# Pairing a Small Binder with a Strand Edge and a Greasy Helix

The target is the LpdD-like chaperone-like domain-containing protein from Clostridium, and the binder is an 85-residue minibinder. The site poses a mixed chemical problem. On one side runs the target's first strand, Met1 to Glu5, whose backbone can pair with a strand from a partner. On the other lies a helix near the chain's end, offering Phe117, Phe121, Leu124, Trp125 and Leu128. Lysines, among them Lys3, Lys19, Lys120 and Lys127, surround these nonpolar groups. A binder must therefore satisfy backbone, grease and positive charge together.

Target sequence: MIKIEKSTEDLKVTFIVVKMGNDMNISILGGDKPHIGAIALAVPREHFSENEKTSVSVSLLTVTGQKEDEIVMPVAKKISTSFNSSVVVSCGIHKDNITLKEIRTFVDLVNKATEEFIDKFKGLWDKLIS

Starting binder sequence: RRKGRRAYARRIGPGNLYEVVLKVGGIEFVEPVPATSLDELIDAAADALLDLFEETFGDEAKKRLSREALKEILEEYPDELEAAL

Here is the predicted structure of the unmutated complex.
Amino acid sequence: MIKIEKSTEDLKVTFIVVKMGNDMNISILGGDKPHIGAIALAVPREHFSENEKTSVSVSLLTVTGQKEDEIVMPVAKKISTSFNSSVVVSCGIHKDNITLKEIRTFVDLVNKATEEFIDKFKGLWDKLIS
Amino acid sequence: RRKGRRAYARRIGPGNLYEVVLKVGGIEFVEPVPATSLDELIDAAADALLDLFEETFGDEAKKRLSREALKEILEEYPDELEAAL
């Protein structure tokens, strides 16, 4: 499995990526008690020409009806588009008495982890091989 | 010895089962492997990690990596790997 952690002084988000052939199952964990609050499935669509960008259909399943709904959909879409793969993203962020500031921090960390995962093709091989 | 990578292992069960971690930048590549010695740990981890890189990155990994290259990388961290055994 592949793991990416992003953190501030007080808060941490963990991506766990499991490859399923060309497809991916991704778990996003945050706070003190991991769970599942929402799930998104992104699936690439067939396009009409080779010059078109990959378009992606996204489906959402909610469990808690909280911020995870707004997190999983863009993450699934971005990663599916970048790799032309089907991607499932589950997310569960829990912290007792979580504040709006902490919620915004979790969202920012998730976005940073997503961009780092997508960008790692560019820098991985130099860091690994050199 | 400061490179953009680190490797280490930890025991994950009552048997001879270990979790080997290859960290590259901010990304950890993690594989469970059975081993009874450092040499066996490195061999099993190199095979498992090669499969993981090929599944994750496809043809780009196949062009850039070999089992032997991953063994050489892991052999740079003998103390960190052996500490789990």
């Amino acid at each position: 499995m592949i793991k990416i952690e992003k953190s501030t002084e007080d808060l941490k988000v963990t991506f766990i990526v499991v490859k399923m052939g060309n497809d991916m199952n991704i778990s996003i964990l945050g706070g003190d008690k991991p769970h599942i609050g929402a799930i998104a499935l992104a699936v690439p669509r067939e396009h009409f020409s080779e010059n078109e960008k990959t378009s992606v259909s996204v489906s959402l399943l909610t469990v808690t009806g909280q911020k995870e709904d707004e997190i999983v959909m863009p993450v699934a879409k971005k990663i599916s588009t970048s790799f032309n793969s089907s991607v499932v993203v589950s997310c569960g962020i829990h912290k007792d008495n979580i504040t709006l500031k902490e919620i915004r921090t979790f969202v920012d960390l998730v976005n940073k982890a997503t961009e780092e995962f997508i960008d790692k093709f560019k820098g991985l091989w130099d860091k690994l091989i050199s | 010895r400061r490179k953009g990578r680190r490797a280490y292992a930890r025991r994950i069960g009552p048997g001879n089962l270990y979790e080997v971690v290859l960290k590259v930048g901010g990304i950890e590549f993690v594989e469970p492997v059975p081993a009874t010695s450092l040499d066996e740990l490195i061999d099993a981890a190199a095979d498992a990690l090669l499969d993981l890189f090929e599944e994750t990155f496809g043809d780009e990994a196949k062009k850039r990596l070999s089992r032997e290259a991953l063994k050489e990388i892991l052999e740079e961290y003998p103390d960190e790997l052996e500490a789990a055994l």

The starting binder lays its third strand, Ile27 to Glu31, along the target's first, with backbone hydrogen bonds from Glu28 to Lys3 and from Val30 to Met1. Its first helix brings Leu52, Phe53, Thr56 and Phe57 to the nonpolar surface, and Glu60, Ala61 and Arg64 of the second helix meet Trp125.

Every structure and outcome below is computed from modelled interfaces; nothing has been measured at the bench. Each variant is compared with the running best, which at first is the starting binder.

## Glu28→Asp

This edit shortens an acidic side chain on the binder's third strand. The variant scores about level with the running best, which stays in place. Glu28 pairs with the target's Lys3 through its backbone and also forms a salt bridge with it. Asp28 keeps the backbone pairing but not the salt bridge, probably because its side chain is shorter. The salt bridge seems to contribute little here.

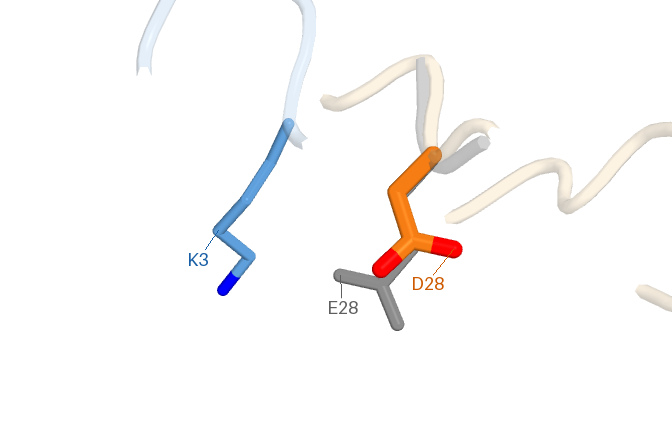
Glu28→Asp beside the target's Lys3, with the old side chain in gray, the new one in orange and the target in blue. Here and below, any dashes link polar atoms that lie close in one sampled model; only those that persist from model to model count as bonds in the text.

## Glu55→Ala

Here the first helix of the binder loses a charged side chain. In silico the variant performs about as well as the running best and is not carried forward. Glu55 touches the target's Lys19, whereas Ala55 hardly reaches it. An acid near a lysine looks favorable on paper, but this contact appears to be worth little in the model.

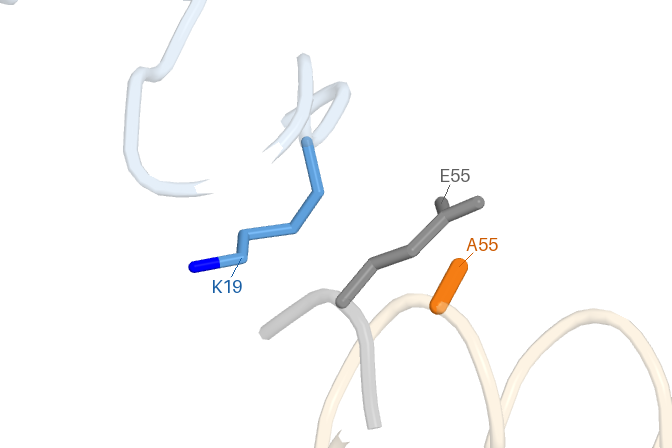
Glu55→Ala near the target's Lys19.

## Glu28→Arg with Leu65→Phe

One edit reverses the charge on the third strand; the other enlarges a nonpolar residue in the loop after the second helix. Together they score far below the running best, so neither is kept. Glu28 sits against Lys3, and Leu65 touches Trp125 and Leu128. The variant's modelled placement is too uncertain for its new contacts to be read. Arginine near Lys3 would set like charges together, a plausible cause, but the two edits cannot be separated.

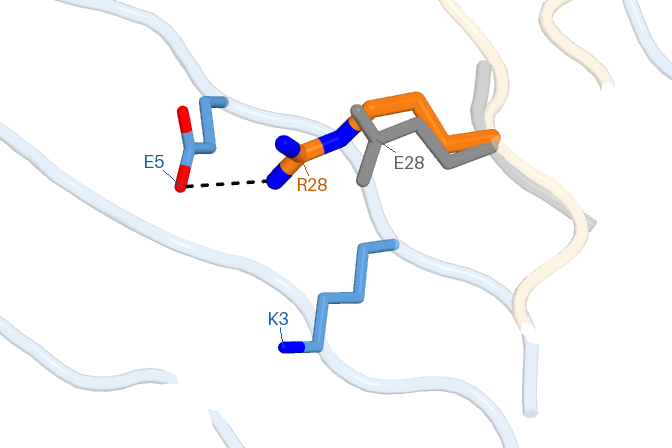
Glu28→Arg, one edit of the pair, near the target's Lys3 and Glu5.

## Ile27→Met with Glu60→Tyr

The first edit swaps a branched nonpolar side chain on the third strand for a longer, flexible one; the second puts an aromatic ring in place of an acid on the second helix. The pair scores above the running best and replaces it. Ile27 touches Ile4 and Lys120, while Met27 reaches Ile2, Ile4, Glu116, Phe117 and Leu124. Residue 60 keeps Trp125 and adds Phe121. More nonpolar contact may explain the gain, though the credit cannot be divided between the edits.

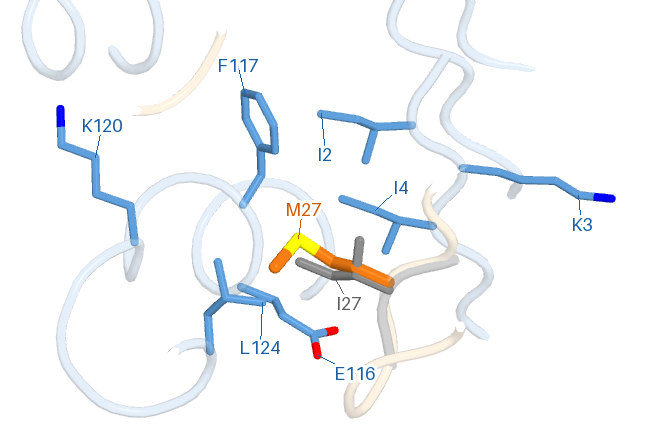
Ile27→Met, one edit of the pair, among the target's Ile2, Lys3, Ile4, Glu116, Phe117, Lys120 and Leu124.

## Phe57→Tyr

This edit adds a hydroxyl group to an aromatic ring on the first helix. The variant is predicted to boost binding and becomes the running best. Phe57 lies against the target's Phe83, Lys120, Leu124 and Trp125, and Tyr57 touches the same four. The ring's surroundings are thus preserved, but the contacts do not show why the hydroxyl helps.

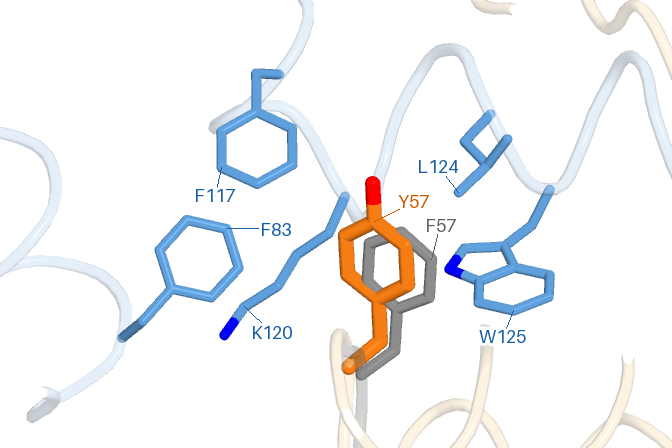
Phe57→Tyr among the target's Phe83, Phe117, Lys120, Leu124 and Trp125.

## Thr56→Ser

Next to Tyr57, threonine gives up its methyl group but keeps its hydroxyl. The variant falls far below the running best, which is retained. Thr56 touches Ile2, Lys19 and Phe117; Ser56 touches only Phe121. Elsewhere, the binder's Gly26 loses its backbone hydrogen bond to Glu116, and Leu52 loses Ile2. The missing methyl group is the likely origin, since it is all that the edit removes.

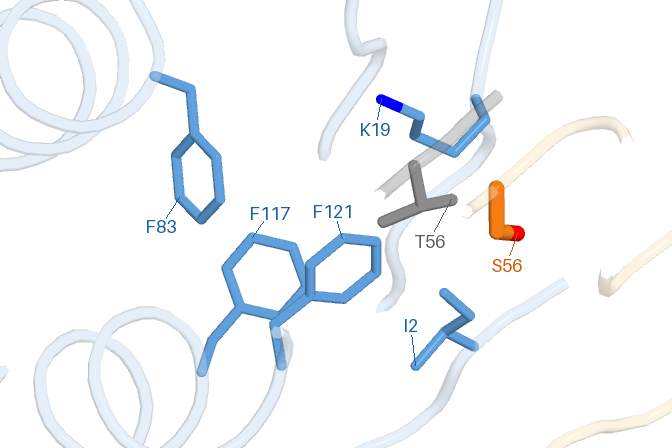
Thr56→Ser near the target's Ile2, Lys19, Phe83, Phe117 and Phe121.

## Thr56→Ala with Tyr57→Phe

Two neighbors on the first helix change at once, and each loses a hydroxyl; Thr56 gives up a methyl group too. The double variant is predicted to diminish binding greatly, and the running best stands. Thr56 holds Ile2, Lys19 and Phe117, while Tyr57 covers Phe83, Lys120, Leu124 and Trp125. No reliable placement emerges for the variant, so its contacts cannot say which edit matters more.

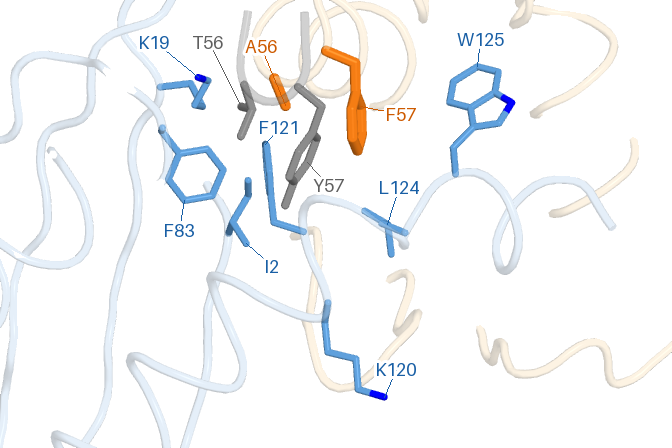
Thr56→Ala and Tyr57→Phe near the target's Ile2, Lys19, Phe83, Lys120, Phe121, Leu124 and Trp125.

## Leu52→Met

This edit trades one nonpolar side chain for another at an earlier position on the first helix. It underperforms the running best by a wide margin in silico and is dropped. Leu52 rests on the target's Ile2 and Lys19; Met52 contacts Met1 instead. Both side chains are nonpolar, so the difference probably lies in shape rather than greasiness.

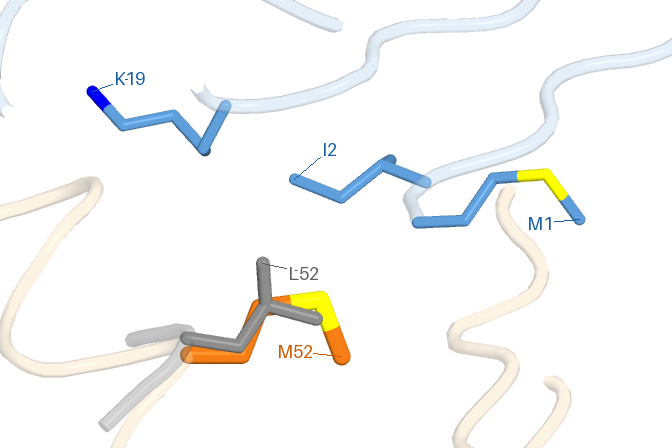
Leu52→Met near the target's Met1, Ile2 and Lys19.

## Met27→Lys

A flexible nonpolar side chain on the third strand gives way to a long, positively charged one. The variant scores far below the running best, which remains unchanged. Met27 touches Ile4, Glu116 and Phe117. The model does not place the variant with confidence, so any contact from Lys27 is unknown. Glu116 might seem a natural partner for lysine, but a charge set beside Ile4 and Phe117 probably costs more.

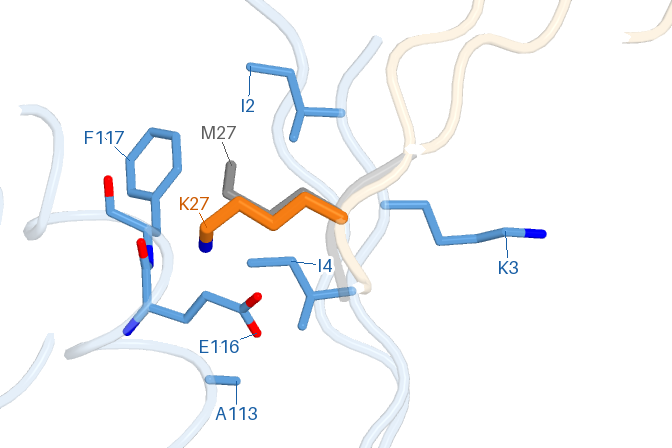
Met27→Lys, laid onto the earlier design's pose, near the target's Ile2, Lys3, Ile4, Ala113, Glu116 and Phe117.

## Leu52→Lys

Position 52 now receives a positive charge in place of its nonpolar side chain. Predicted binding drops sharply, and the edit is not adopted. Leu52 sits against Ile2 and Lys19, but the variant yields no dependable pose to compare. A lysine here would meet a nonpolar residue and another lysine, which plausibly accounts for the loss.

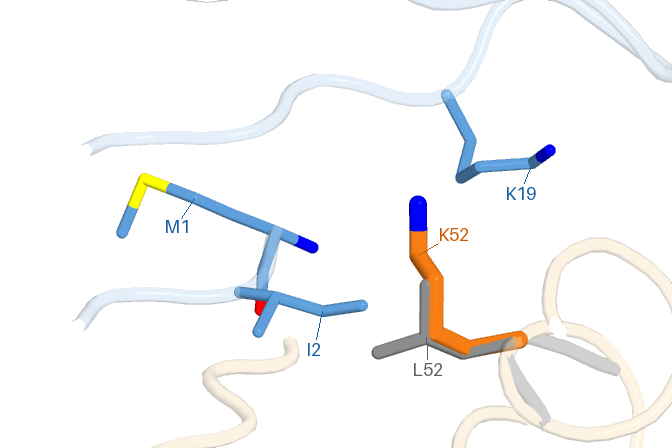
Leu52→Lys, laid onto the earlier design's pose, near the target's Met1, Ile2 and Lys19.

## Thr56→Ala

This time the alanine edit at position 56 stands alone, with Tyr57 intact. It still scores far below the running best, which is kept. Contacts with Ile2, Lys19 and Phe117 give way to one with Phe121, and Gly26 again loses its backbone hydrogen bond to Glu116. Serine keeps the hydroxyl and alanine does not, yet both fall far. What they share is the absence of threonine's methyl group, the likelier key.

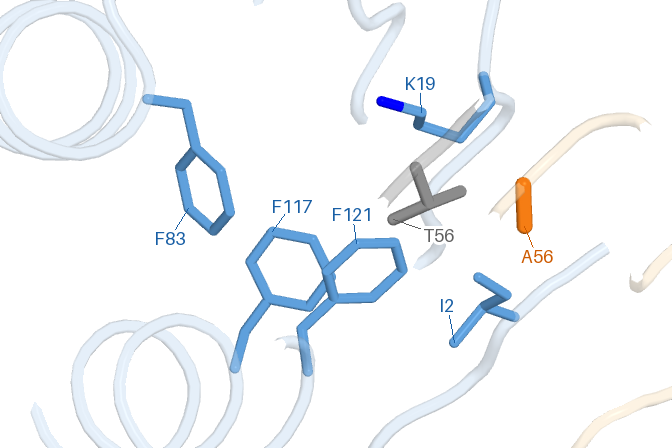
Thr56→Ala near the target's Ile2, Lys19, Phe83, Phe117 and Phe121.

## Val30→Glu with Tyr57→Phe

One edit puts an acid on the third strand; the other removes the hydroxyl from residue 57. The pair scores far below the running best and goes no further. Glu30 retains both the backbone pairing and the contact with Met1. Phe57 touches Lys120, Phe121 and Leu124, without Phe83 or Trp125. Undoing the tyrosine edit alone would merely restore the previous running best, so the size of the drop hints at Glu30 or at the combination.

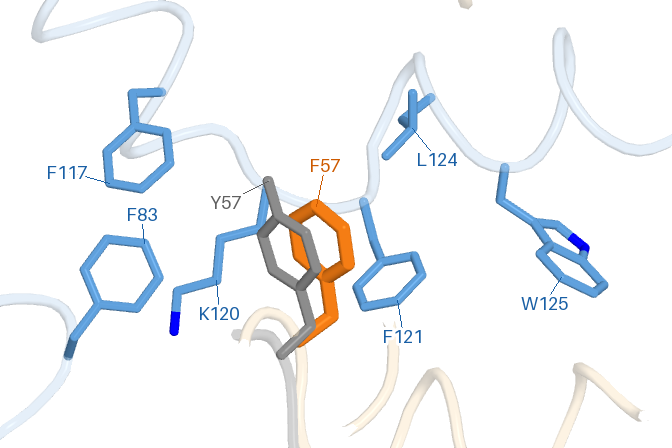
Tyr57→Phe, one edit of the pair, near the target's Phe83, Phe117, Lys120, Phe121, Leu124 and Trp125.

## Glu28→Lys with Phe53→Tyr

The third strand again exchanges its acid for a base, while a ring on the first helix gains a hydroxyl. The double variant underperforms the running best heavily in silico and is set aside. Glu28 forms a salt bridge with Lys3, and Phe53 touches Leu128. The variant's pose is too uncertain to interpret. Repulsion between Lys28 and Lys3 is a reasonable suspicion, but Tyr53 may share the blame.

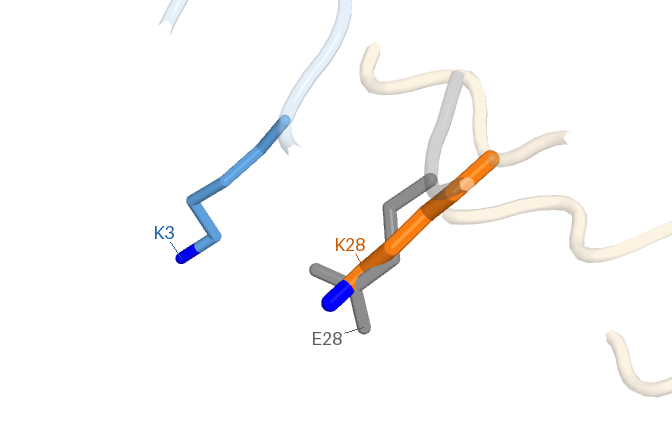
Glu28→Lys, one edit of the pair, laid onto the earlier design's pose near the target's Lys3.

## Glu55→Asp

The acid at position 55 becomes shorter by one carbon. The variant is predicted to bind about as well as the running best, which stays as it is. Residue 55 makes a backbone hydrogen bond to Lys19 both before and after. With that bond and the negative charge both preserved, a level result is unsurprising.

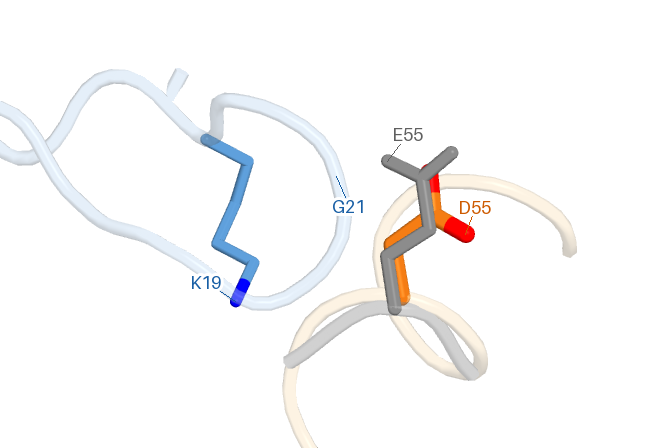
Glu55→Asp near the target's Lys19 and Gly21.

## Phe29→Leu

In the middle of the third strand, an aromatic ring becomes a smaller nonpolar side chain. The variant scores far below the running best and is rejected. Leu29 still touches Ile2 and Leu124, as Phe29 does. Around it, however, Met27 loses Glu116, Glu55 loses its backbone hydrogen bond to Lys19, and Thr56 loses Ile2. The ring's greater bulk probably helps to hold this arrangement.

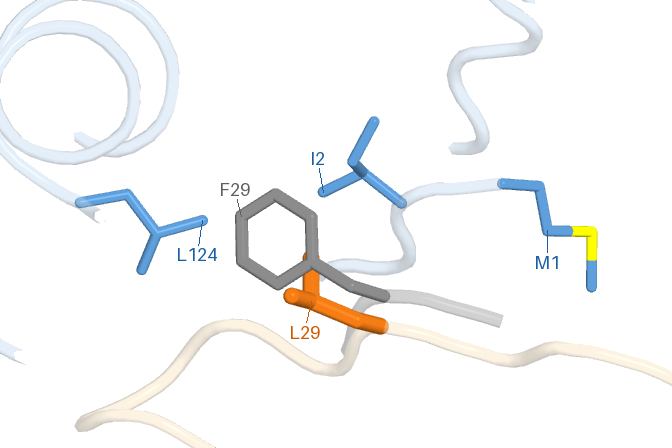
Phe29→Leu near the target's Met1, Ile2 and Leu124.

## Glu55→Ser

Position 55 exchanges its acid for a small, uncharged polar residue. The variant outperforms the running best in silico and takes its place. The backbone hydrogen bond to Lys19 persists. Nearby, the side chain of Tyr57 gains a hydrogen bond to the backbone of Phe117, and Tyr60 exchanges Phe121 for Lys122. The new tyrosine bond may account for the gain, though how serine brings it about is unclear.

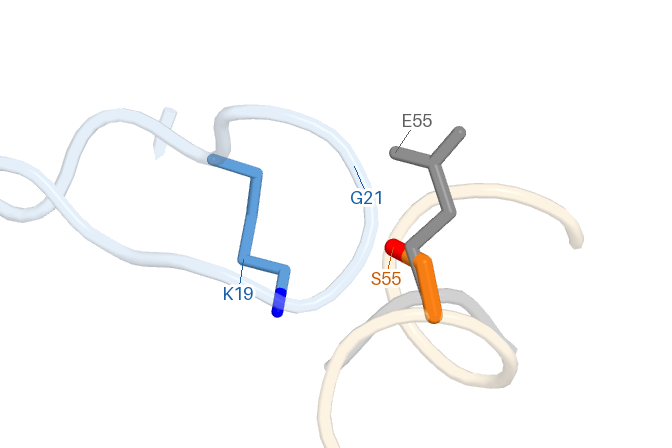
Glu55→Ser near the target's Lys19 and Gly21.

## Tyr60→Val

On the second helix, an aromatic ring is replaced by a small, branched nonpolar side chain. The variant scores about the same as the running best, which is left unchanged. Tyr60 touches Lys122 and Trp125; Val60 keeps only Trp125. Nonpolar contact with Trp125 may be enough at this position, with or without a ring.

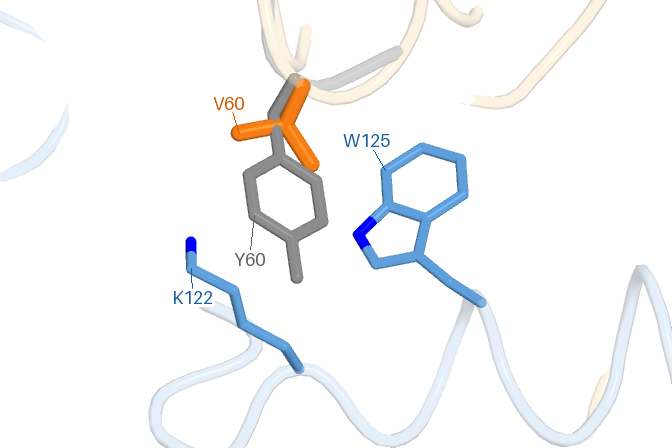
Tyr60→Val near the target's Lys122 and Trp125.

## The Best Design

The best design overall carries Ile27→Met, Glu55→Ser, Phe57→Tyr and Glu60→Tyr, and it scores far above the starting binder.

Final binder sequence: RRKGRRAYARRIGPGNLYEVVLKVGGMEFVEPVPATSLDELIDAAADALLDLFESTYGDYAKKRLSREALKEILEEYPDELEAAL

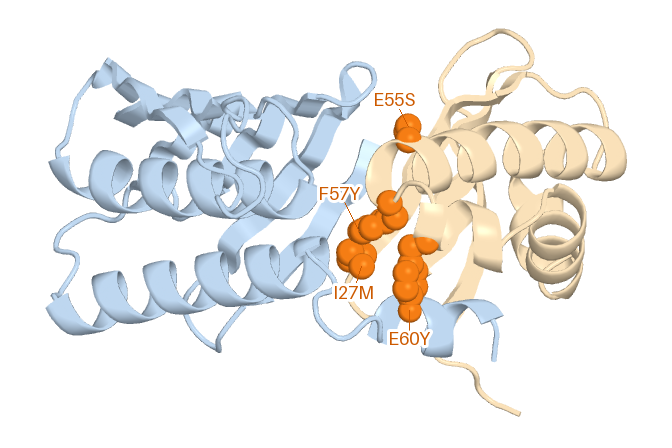
The whole final complex, with the target in pale blue, the binder in pale orange and the side chains that differ from the start as orange spheres.

## What This Target Wants from a Binder

The predictions favor a binder strand that pairs with the target's first strand through the backbones of residues 28 and 30. Between those positions, Phe29 should stay aromatic, since leucine falls far short despite touching the same target residues. At position 28 a shorter acid is tolerated, and the salt bridge to Lys3 seems dispensable. Basic residues there appear only in poorly scoring pairs, so avoiding them is sensible but unproven. The same caution applies to an acid at position 30.

The first helix carries the most exacting contacts. Position 52 favors leucine against Ile2 and Lys19; neither methionine nor lysine substitutes well. Position 56 favors threonine, whose methyl group appears to matter more than its hydroxyl. Position 57 favors tyrosine, an aromatic ring that can also hydrogen-bond to the backbone of Phe117. Position 55 is forgiving: its backbone meets Lys19, and serine scores best in the final setting, while alanine and aspartate each matched glutamate in earlier ones.

Position 27 favors a nonpolar side chain facing Ile4 and Leu124. Methionine arrived in a successful pair, so its own share is uncertain, but lysine is clearly disfavored. At position 60, tyrosine and valine score alike beside Trp125, so a ring is optional. Overall, the predictions favor well-fitted nonpolar side chains against the target's greasy surface, an intact backbone pairing, and no added positive charge at positions 27 or 52.